Side chains at a minibinder's interface with an integrase-like protein

An aspartate sits at the end of a largely hydrophobic helix face on the target, an integrase-like protein from Flavobacteriaceae. Against it lies a helical minibinder of 94 residues. Every structure and outcome here is a computed view of the interface, and none comes from the bench.

Target sequence: MRTTKTFSIQFWADTRKTKDDETLIYARITMDQKRLSICLKRKVPRELWDTETKRVLGNSLMAKQLNQYFDLAKSQLYQSYMELKAADKQLTA

Starting binder: MSEDEEIDEFLDELMRQARREAREPPETLRFRVALGIPLQSKVDPRRLARRLARRLSPDDARELRRLVRRARGSRAGILMAIAWAIVRDARRRQ

That aspartate, target D88, meets binder R30 and W84. Binder helix 2 lies between the target helix carrying L77, Y81 and L84 and the target strand running from K34 to C39. Each design mutates the best one so far, which I call the reference.

Design 1 carries E24A, R32M and G36A. Loop residue E24 has no lasting partner, while in helix 2, R32 rests on target L36 and G36 grazes target I38. The variant is predicted to bind more strongly than the start and becomes the reference. M32 spreads across target I29, M31, K34, R35 and L36, while A24 and A36 meet target K34 and I38, respectively. Methionine probably suits this largely nonpolar patch better than arginine, though the mutations cannot be separated.

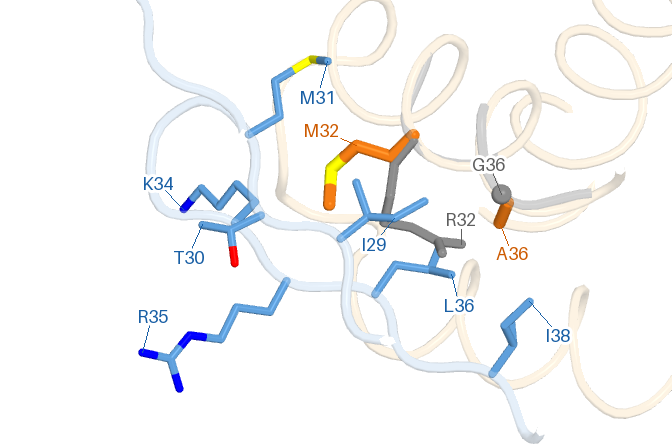
R32M and G36A by target I29, M31, L36 and I38, with old side chains gray, new ones orange and target residues blue. The close-ups each come from a single predicted structure, whose polar contacts are dashed; some don't hold up in repeat predictions, and the text doesn't count them.

Design 2 pairs V33Q with M80I. V33 brushes target L36, and M80, in helix 5, lies on target L84 and D88. The change seems to hurt predicted binding badly. I80 keeps those partners, Q33 finds none, and helix 1 loses its links to target S37 and K41. The local contacts do not explain so large a loss.

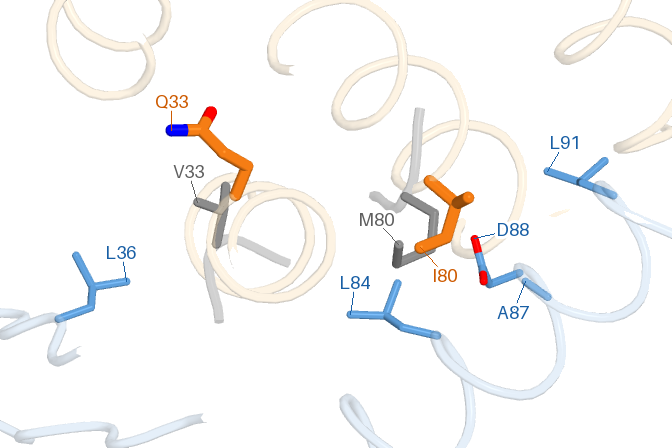
M80I and V33Q with target L36, L84 and D88.

Design 3 makes R20K and L79G. R20, in helix 1, hardly reaches target R35, while L79, in helix 5, leans on target L84. Computed binding moves in neither direction, and the reference stands. Neither new residue holds a contact, so the leucine's packing looks dispensable.

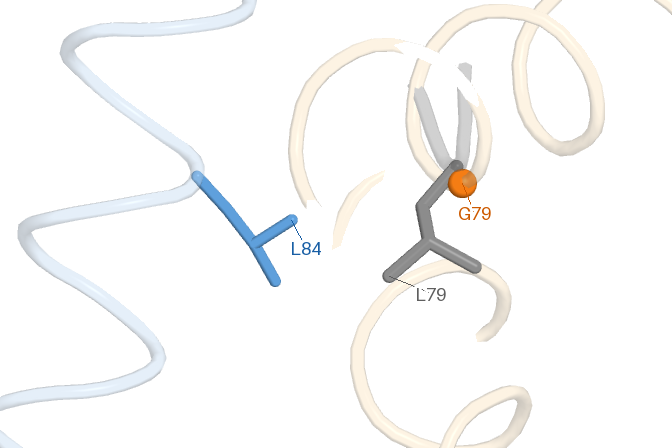
L79G beside target L84.

Design 4 combines A36L, R70V and L79W. A36 touches target I38, L79 touches target L84, and R70, in helix 4, hydrogen-bonds to the target backbone at L91 and A93. Predicted affinity registers a steep fall. V70 still touches target L91 but loses those bonds, and helix 1 again lets go of target S37 and K41. The missing arginine or crowding at binder position 36 could be responsible.

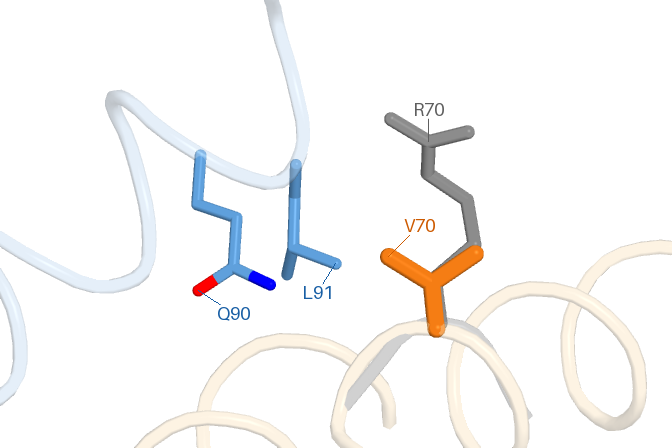
R70V beside target Q90 and L91.

Design 5 introduces L39E and A71G. L39, in helix 2, sits against target I9 and I29, and A71 skims target L91. Under these mutations, modelled affinity goes down. G71 behaves much like the alanine, but E39 has no stable contact, presumably because a carboxylate is costly to bury among isoleucines.

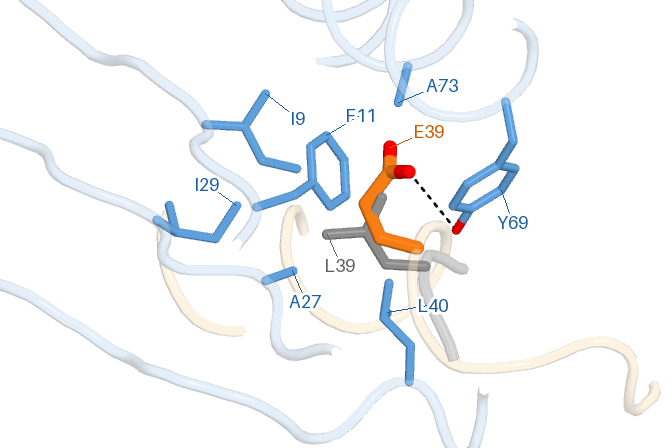
L39E with target I9, I29 and Y69.

Design 6 carries E21N and P38V. E21, in helix 1, lies against target R35, and P38, in helix 2, has no regular partner. This variant is predicted to bind more strongly and becomes the new reference. N21 hydrogen-bonds to the backbone of target R35, and V38 settles on target Q76, L77 and S80. Replacing proline may steady the helix as well as add packing, but either mutation could supply the gain.

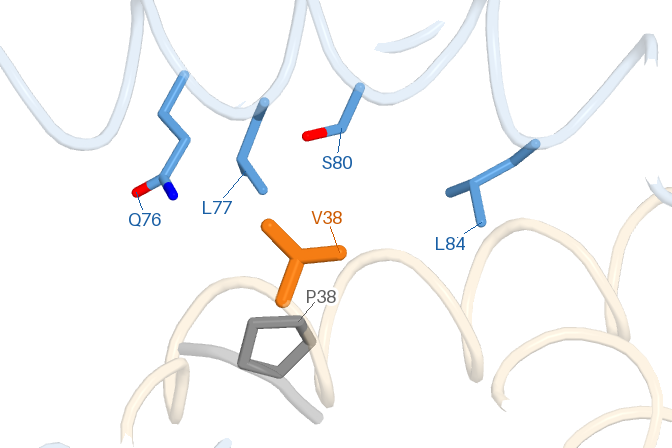
P38V with target Q76, L77 and S80.

Design 7 alters helix 1 with E9R and L14F. E9 forms a salt bridge with target K41, and L14 contacts target I38. The change seems to hurt in the prediction. Both new side chains are disengaged, and binder N21 loses its backbone bond. Arginine may be repelled by the lysine, and phenylalanine may fit poorly beside the strand.

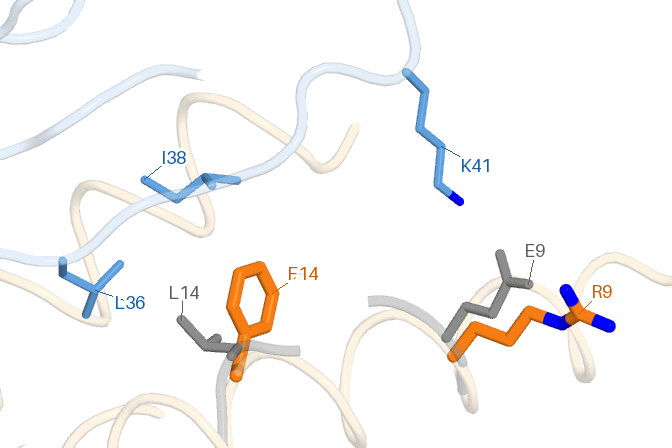
L14F and E9R with target I38 and K41.

Design 8 makes F31D and M80R. F31, in helix 2, nestles among target M31, Y81, L84, K85 and D88, sharing L84 and D88 with binder M80. The direction of computed binding is downward. D31 forms a salt bridge with target K85, and R80 with target D88, but D31 also sits near that like-charged aspartate, and binder A34 and L35 come off target L84. The ion pairs apparently fail to repay the lost hydrophobic packing.

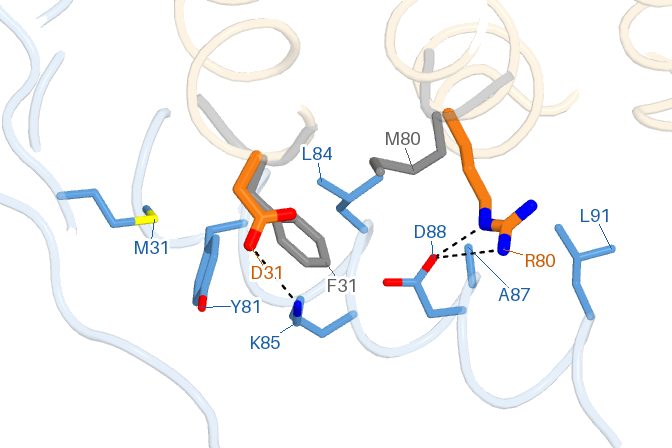
F31D and M80R with target Y81, L84, K85 and D88.

Design 9 brings in E9F, A36W and M80Y. E9 pairs with target K41, A36 lightly touches target I29 and L36, and M80 covers target L84 and D88. Predicted affinity comes out far lower. F9 has no partner, W36 meets target I38, and Y80 hydrogen-bonds to target D88. Binder F10 and Q17 lose strand contacts, so the tryptophan may be wedging helix 1 away.

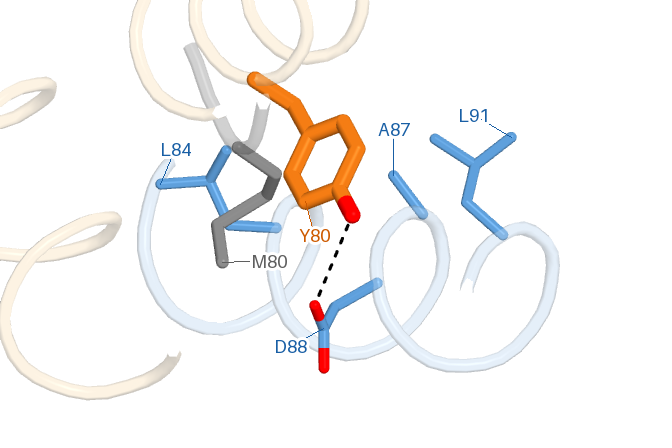
M80Y with target L84, D88 and L91.

Design 10 combines the reversion M32R with Q40M. M32 covers the patch around target I29, M31 and L36, and loop residue Q40 bonds to the backbone of target C39. With these mutations, expected affinity drops. R32 leaves the patch for the backbone of target S37, while M40 lies on target L40 and K41. Uncovering the patch seems the likely cost, consistent with design 1.

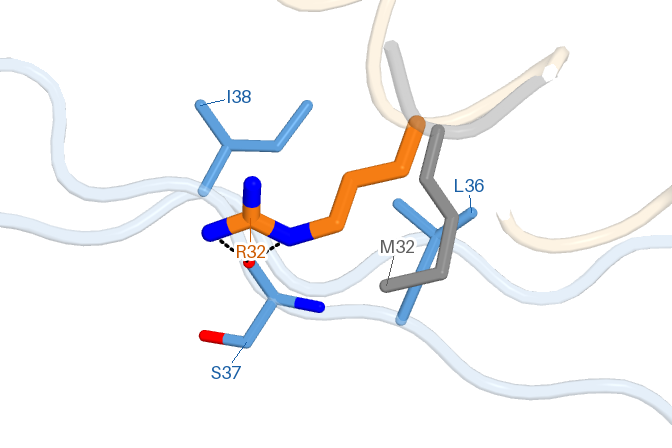
M32R with target L36, S37 and I38.

Design 11 carries E9A, E13D and F31Y. E9 bridges to target K41, E13 rests on target I38, and F31 occupies the site by target Y81. The variant is predicted to bind about as strongly as the reference, which is kept. Y31 retains most of the ring's packing and hydrogen-bonds to target D88, while D13 only grazes target S37. Alanine removes the salt bridge, which suggests that its loss alone does not explain design 7.

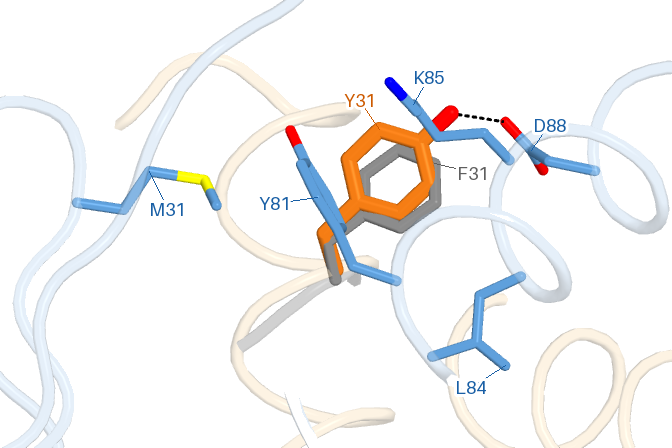
F31Y with target M31, Y81, K85 and D88.

Design 12 makes L14N and M32Q, where L14 touches target I38 and M32 spans the patch from target I29 to L36. The change appears to weaken modelled binding. N14 disengages, and Q32 keeps only target L36 from the patch while bonding to the backbone of target S37. Glutamine is close to methionine in size, so polarity is a plausible problem.

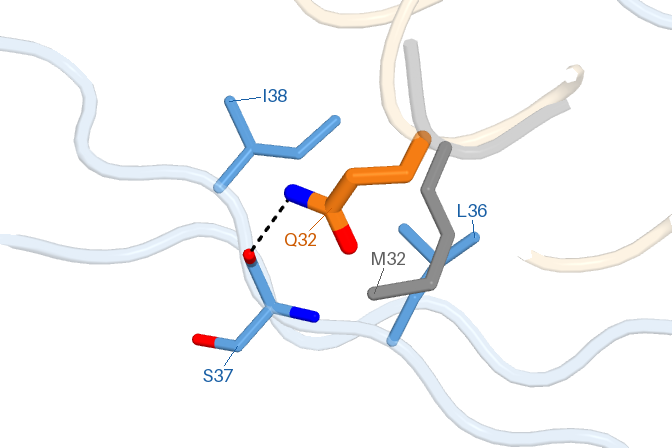
M32Q with target L36, S37 and I38.

Design 13 combines N21L, F31I and M32L. N21 bonds to the backbone of target R35, while F31 and M32 both touch target M31 from their respective patches. Computed binding shows no real shift, so the reference stays. I31 and L32 preserve most of the packing, suggesting that hydrophobic character matters more here than exact shape. L21 gives up the backbone bond, but binder R20 takes it over.

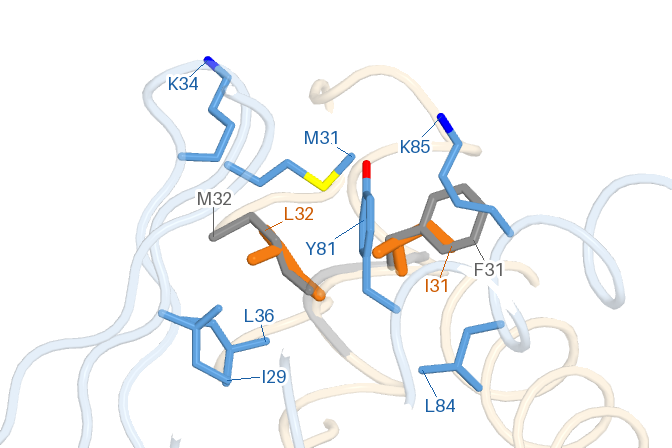
M32L and F31I with target I29, M31, L36 and Y81.

Design 14 pairs L39I with M80H. L39 contacts target I9 and L77, and M80 contacts target L84 and D88. Predicted affinity is sharply down. Yet I39 additionally reaches target F11, A27 and A73, and H80 hydrogen-bonds to target D88. Binder R70 loses its bonds to the target backbone, which may matter, but the mutated residues' own contacts do not account for the fall.

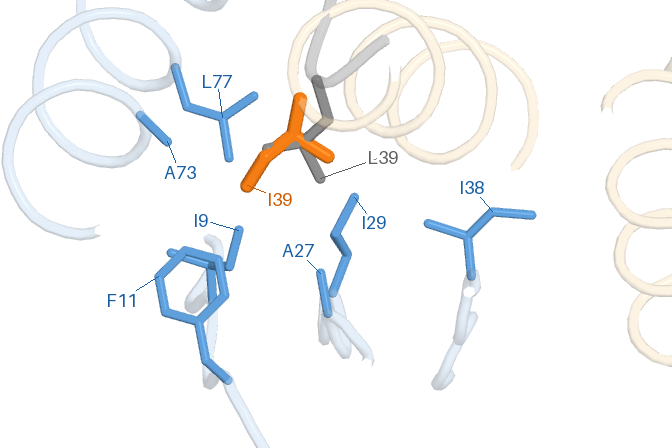
L39I with target I9, F11, A27, A73 and L77.

Design 15 introduces N21K, A36D and V38Y. N21 holds the backbone of target R35, A36 skims target I29 and L36, and V38 sits on target Q76, L77 and S80. Under these mutations, modelled affinity falls a long way. K21 switches to the backbone of target S37, D36 lies against target I38, and Y38 retains only target S80. A charge on a nonpolar surface and an oversized ring could both contribute.

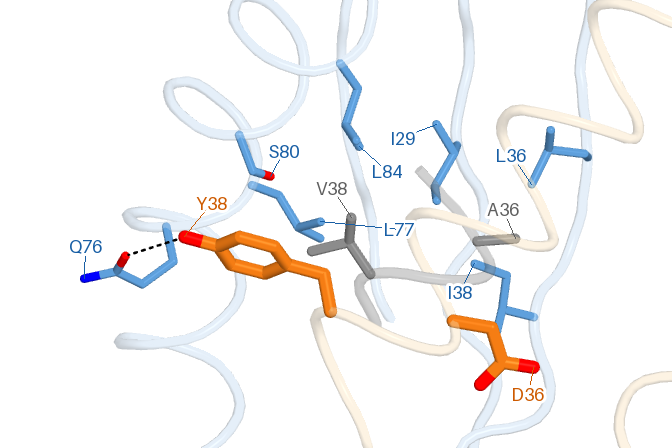
V38Y and A36D with target I38, Q76, L77 and S80.

Design 16 carries A36L, L39M and L79I. A36 just reaches target I29 and L36, L39 meets target I9 and L77, and L79 meets target L84. The variant is predicted to bind less strongly than the reference. I79 keeps its partner, and the new leucine and methionine touch more of the target, but binder Q17 and N21 lose strand contacts. As in design 4, bulk at binder position 36 may displace helix 1.

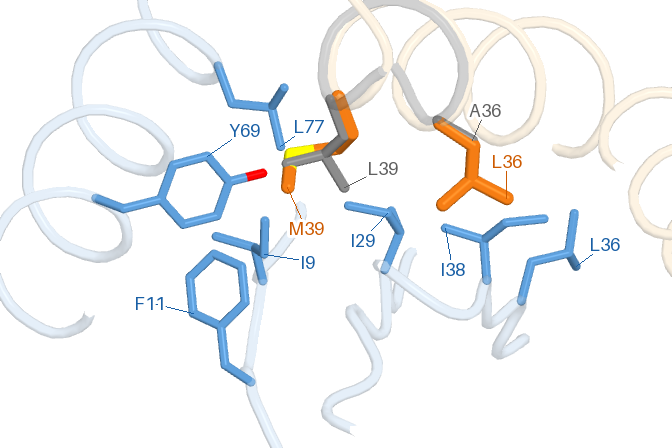
L39M and A36L with target I9, F11, I29, L36 and I38.

Design 17 makes E6Y and Q40M. E6, in helix 1, has a glancing contact with target K41, and Q40 bonds to the backbone of target C39. The change seems to do essentially nothing to predicted binding and is not kept. Neither new residue engages the target. The glutamine's bond thus looks expendable, which points to M32R as the trouble in design 10.

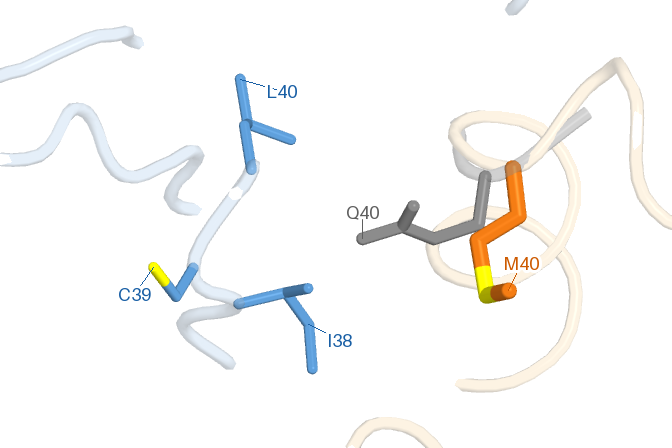
Q40M with target I38, C39 and L40.

Design 18 pairs L39F with L79P, replacing the leucine on target I9 and L77 and the one on target L84. Computed binding heads downward. F39 keeps its partners and adds target A73, while P79 scarcely reaches target L84. Since glycine is tolerated at binder position 79, I suspect helix distortion by proline, or the ring's bulk, more than that lost contact.

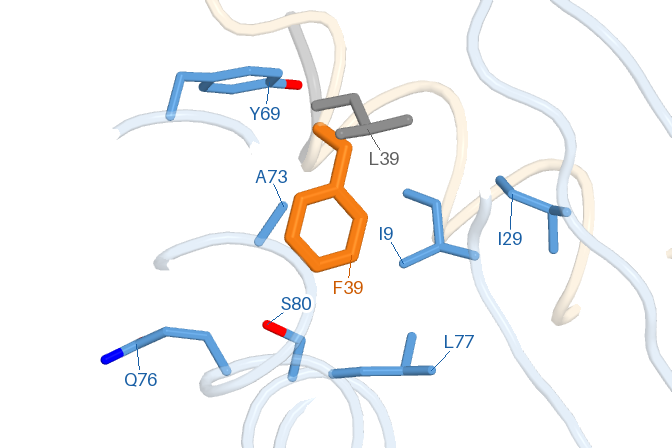
L39F with target I9, Y69, A73 and L77.

Design 19 combines R30Q, L67V and R70L. R30 forms a salt bridge with target D88, L67 brushes target L91, and R70 bonds to the target backbone at L91 and A93. Predicted affinity comes back far lower. None of the new residues keeps a contact, and the binder sits differently on the target. The arginines may help fix its orientation, although neither is tested alone.

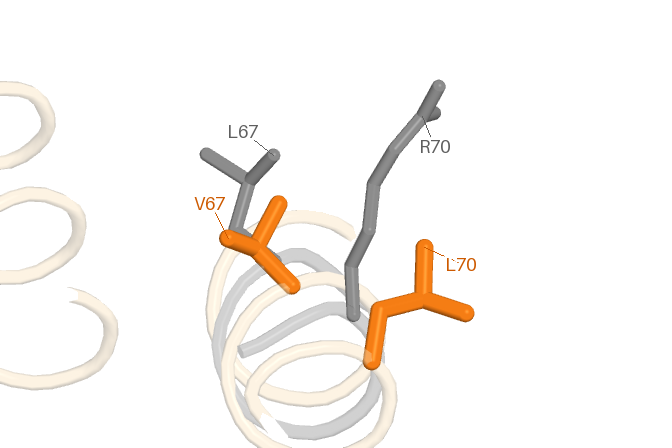
R70L and L67V, with no target residue near enough to be drawn.

The best overall is design 6, which carries E21N, E24A, R32M, G36A and P38V. It is predicted to bind far better than the start, and its interface is modelled with confidence.

Final binder: MSEDEEIDEFLDELMRQARRNARAPPETLRFMVALAIVLQSKVDPRRLARRLARRLSPDDARELRRLVRRARGSRAGILMAIAWAIVRDARRRQ

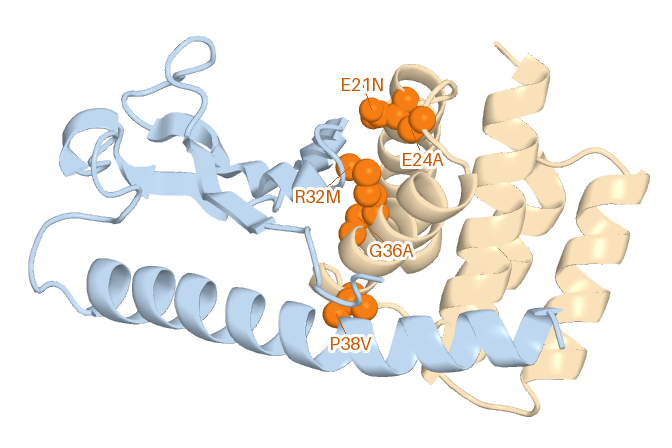
The final complex, with the target pale blue, the binder pale orange and side chains that differ from the start as orange spheres.

The predictions favor a hydrophobic face on binder helix 2, though every inference rests on mutations made in groups. Position 31 takes phenylalanine, tyrosine or isoleucine beside target Y81, and position 32 takes methionine or leucine over target I29, M31 and L36. Around the untested binder L35, the favored set is a small alanine at 36, valine at 38 and leucine at 39. Charges on this face, and extra bulk at 36 or 38, accompany weaker predicted binding.

On the flanks, the predictions favor binder L14 against target I38, binder R70 on the target's terminal backbone, and binder M80 over target L84 and D88. Binder E9, Q40 and L79 look less essential, each tolerating at least one replacement. Trading the methionine at 80 for a polar partner to the aspartate is best avoided, since every design that does so gains the bond and still loses predicted affinity.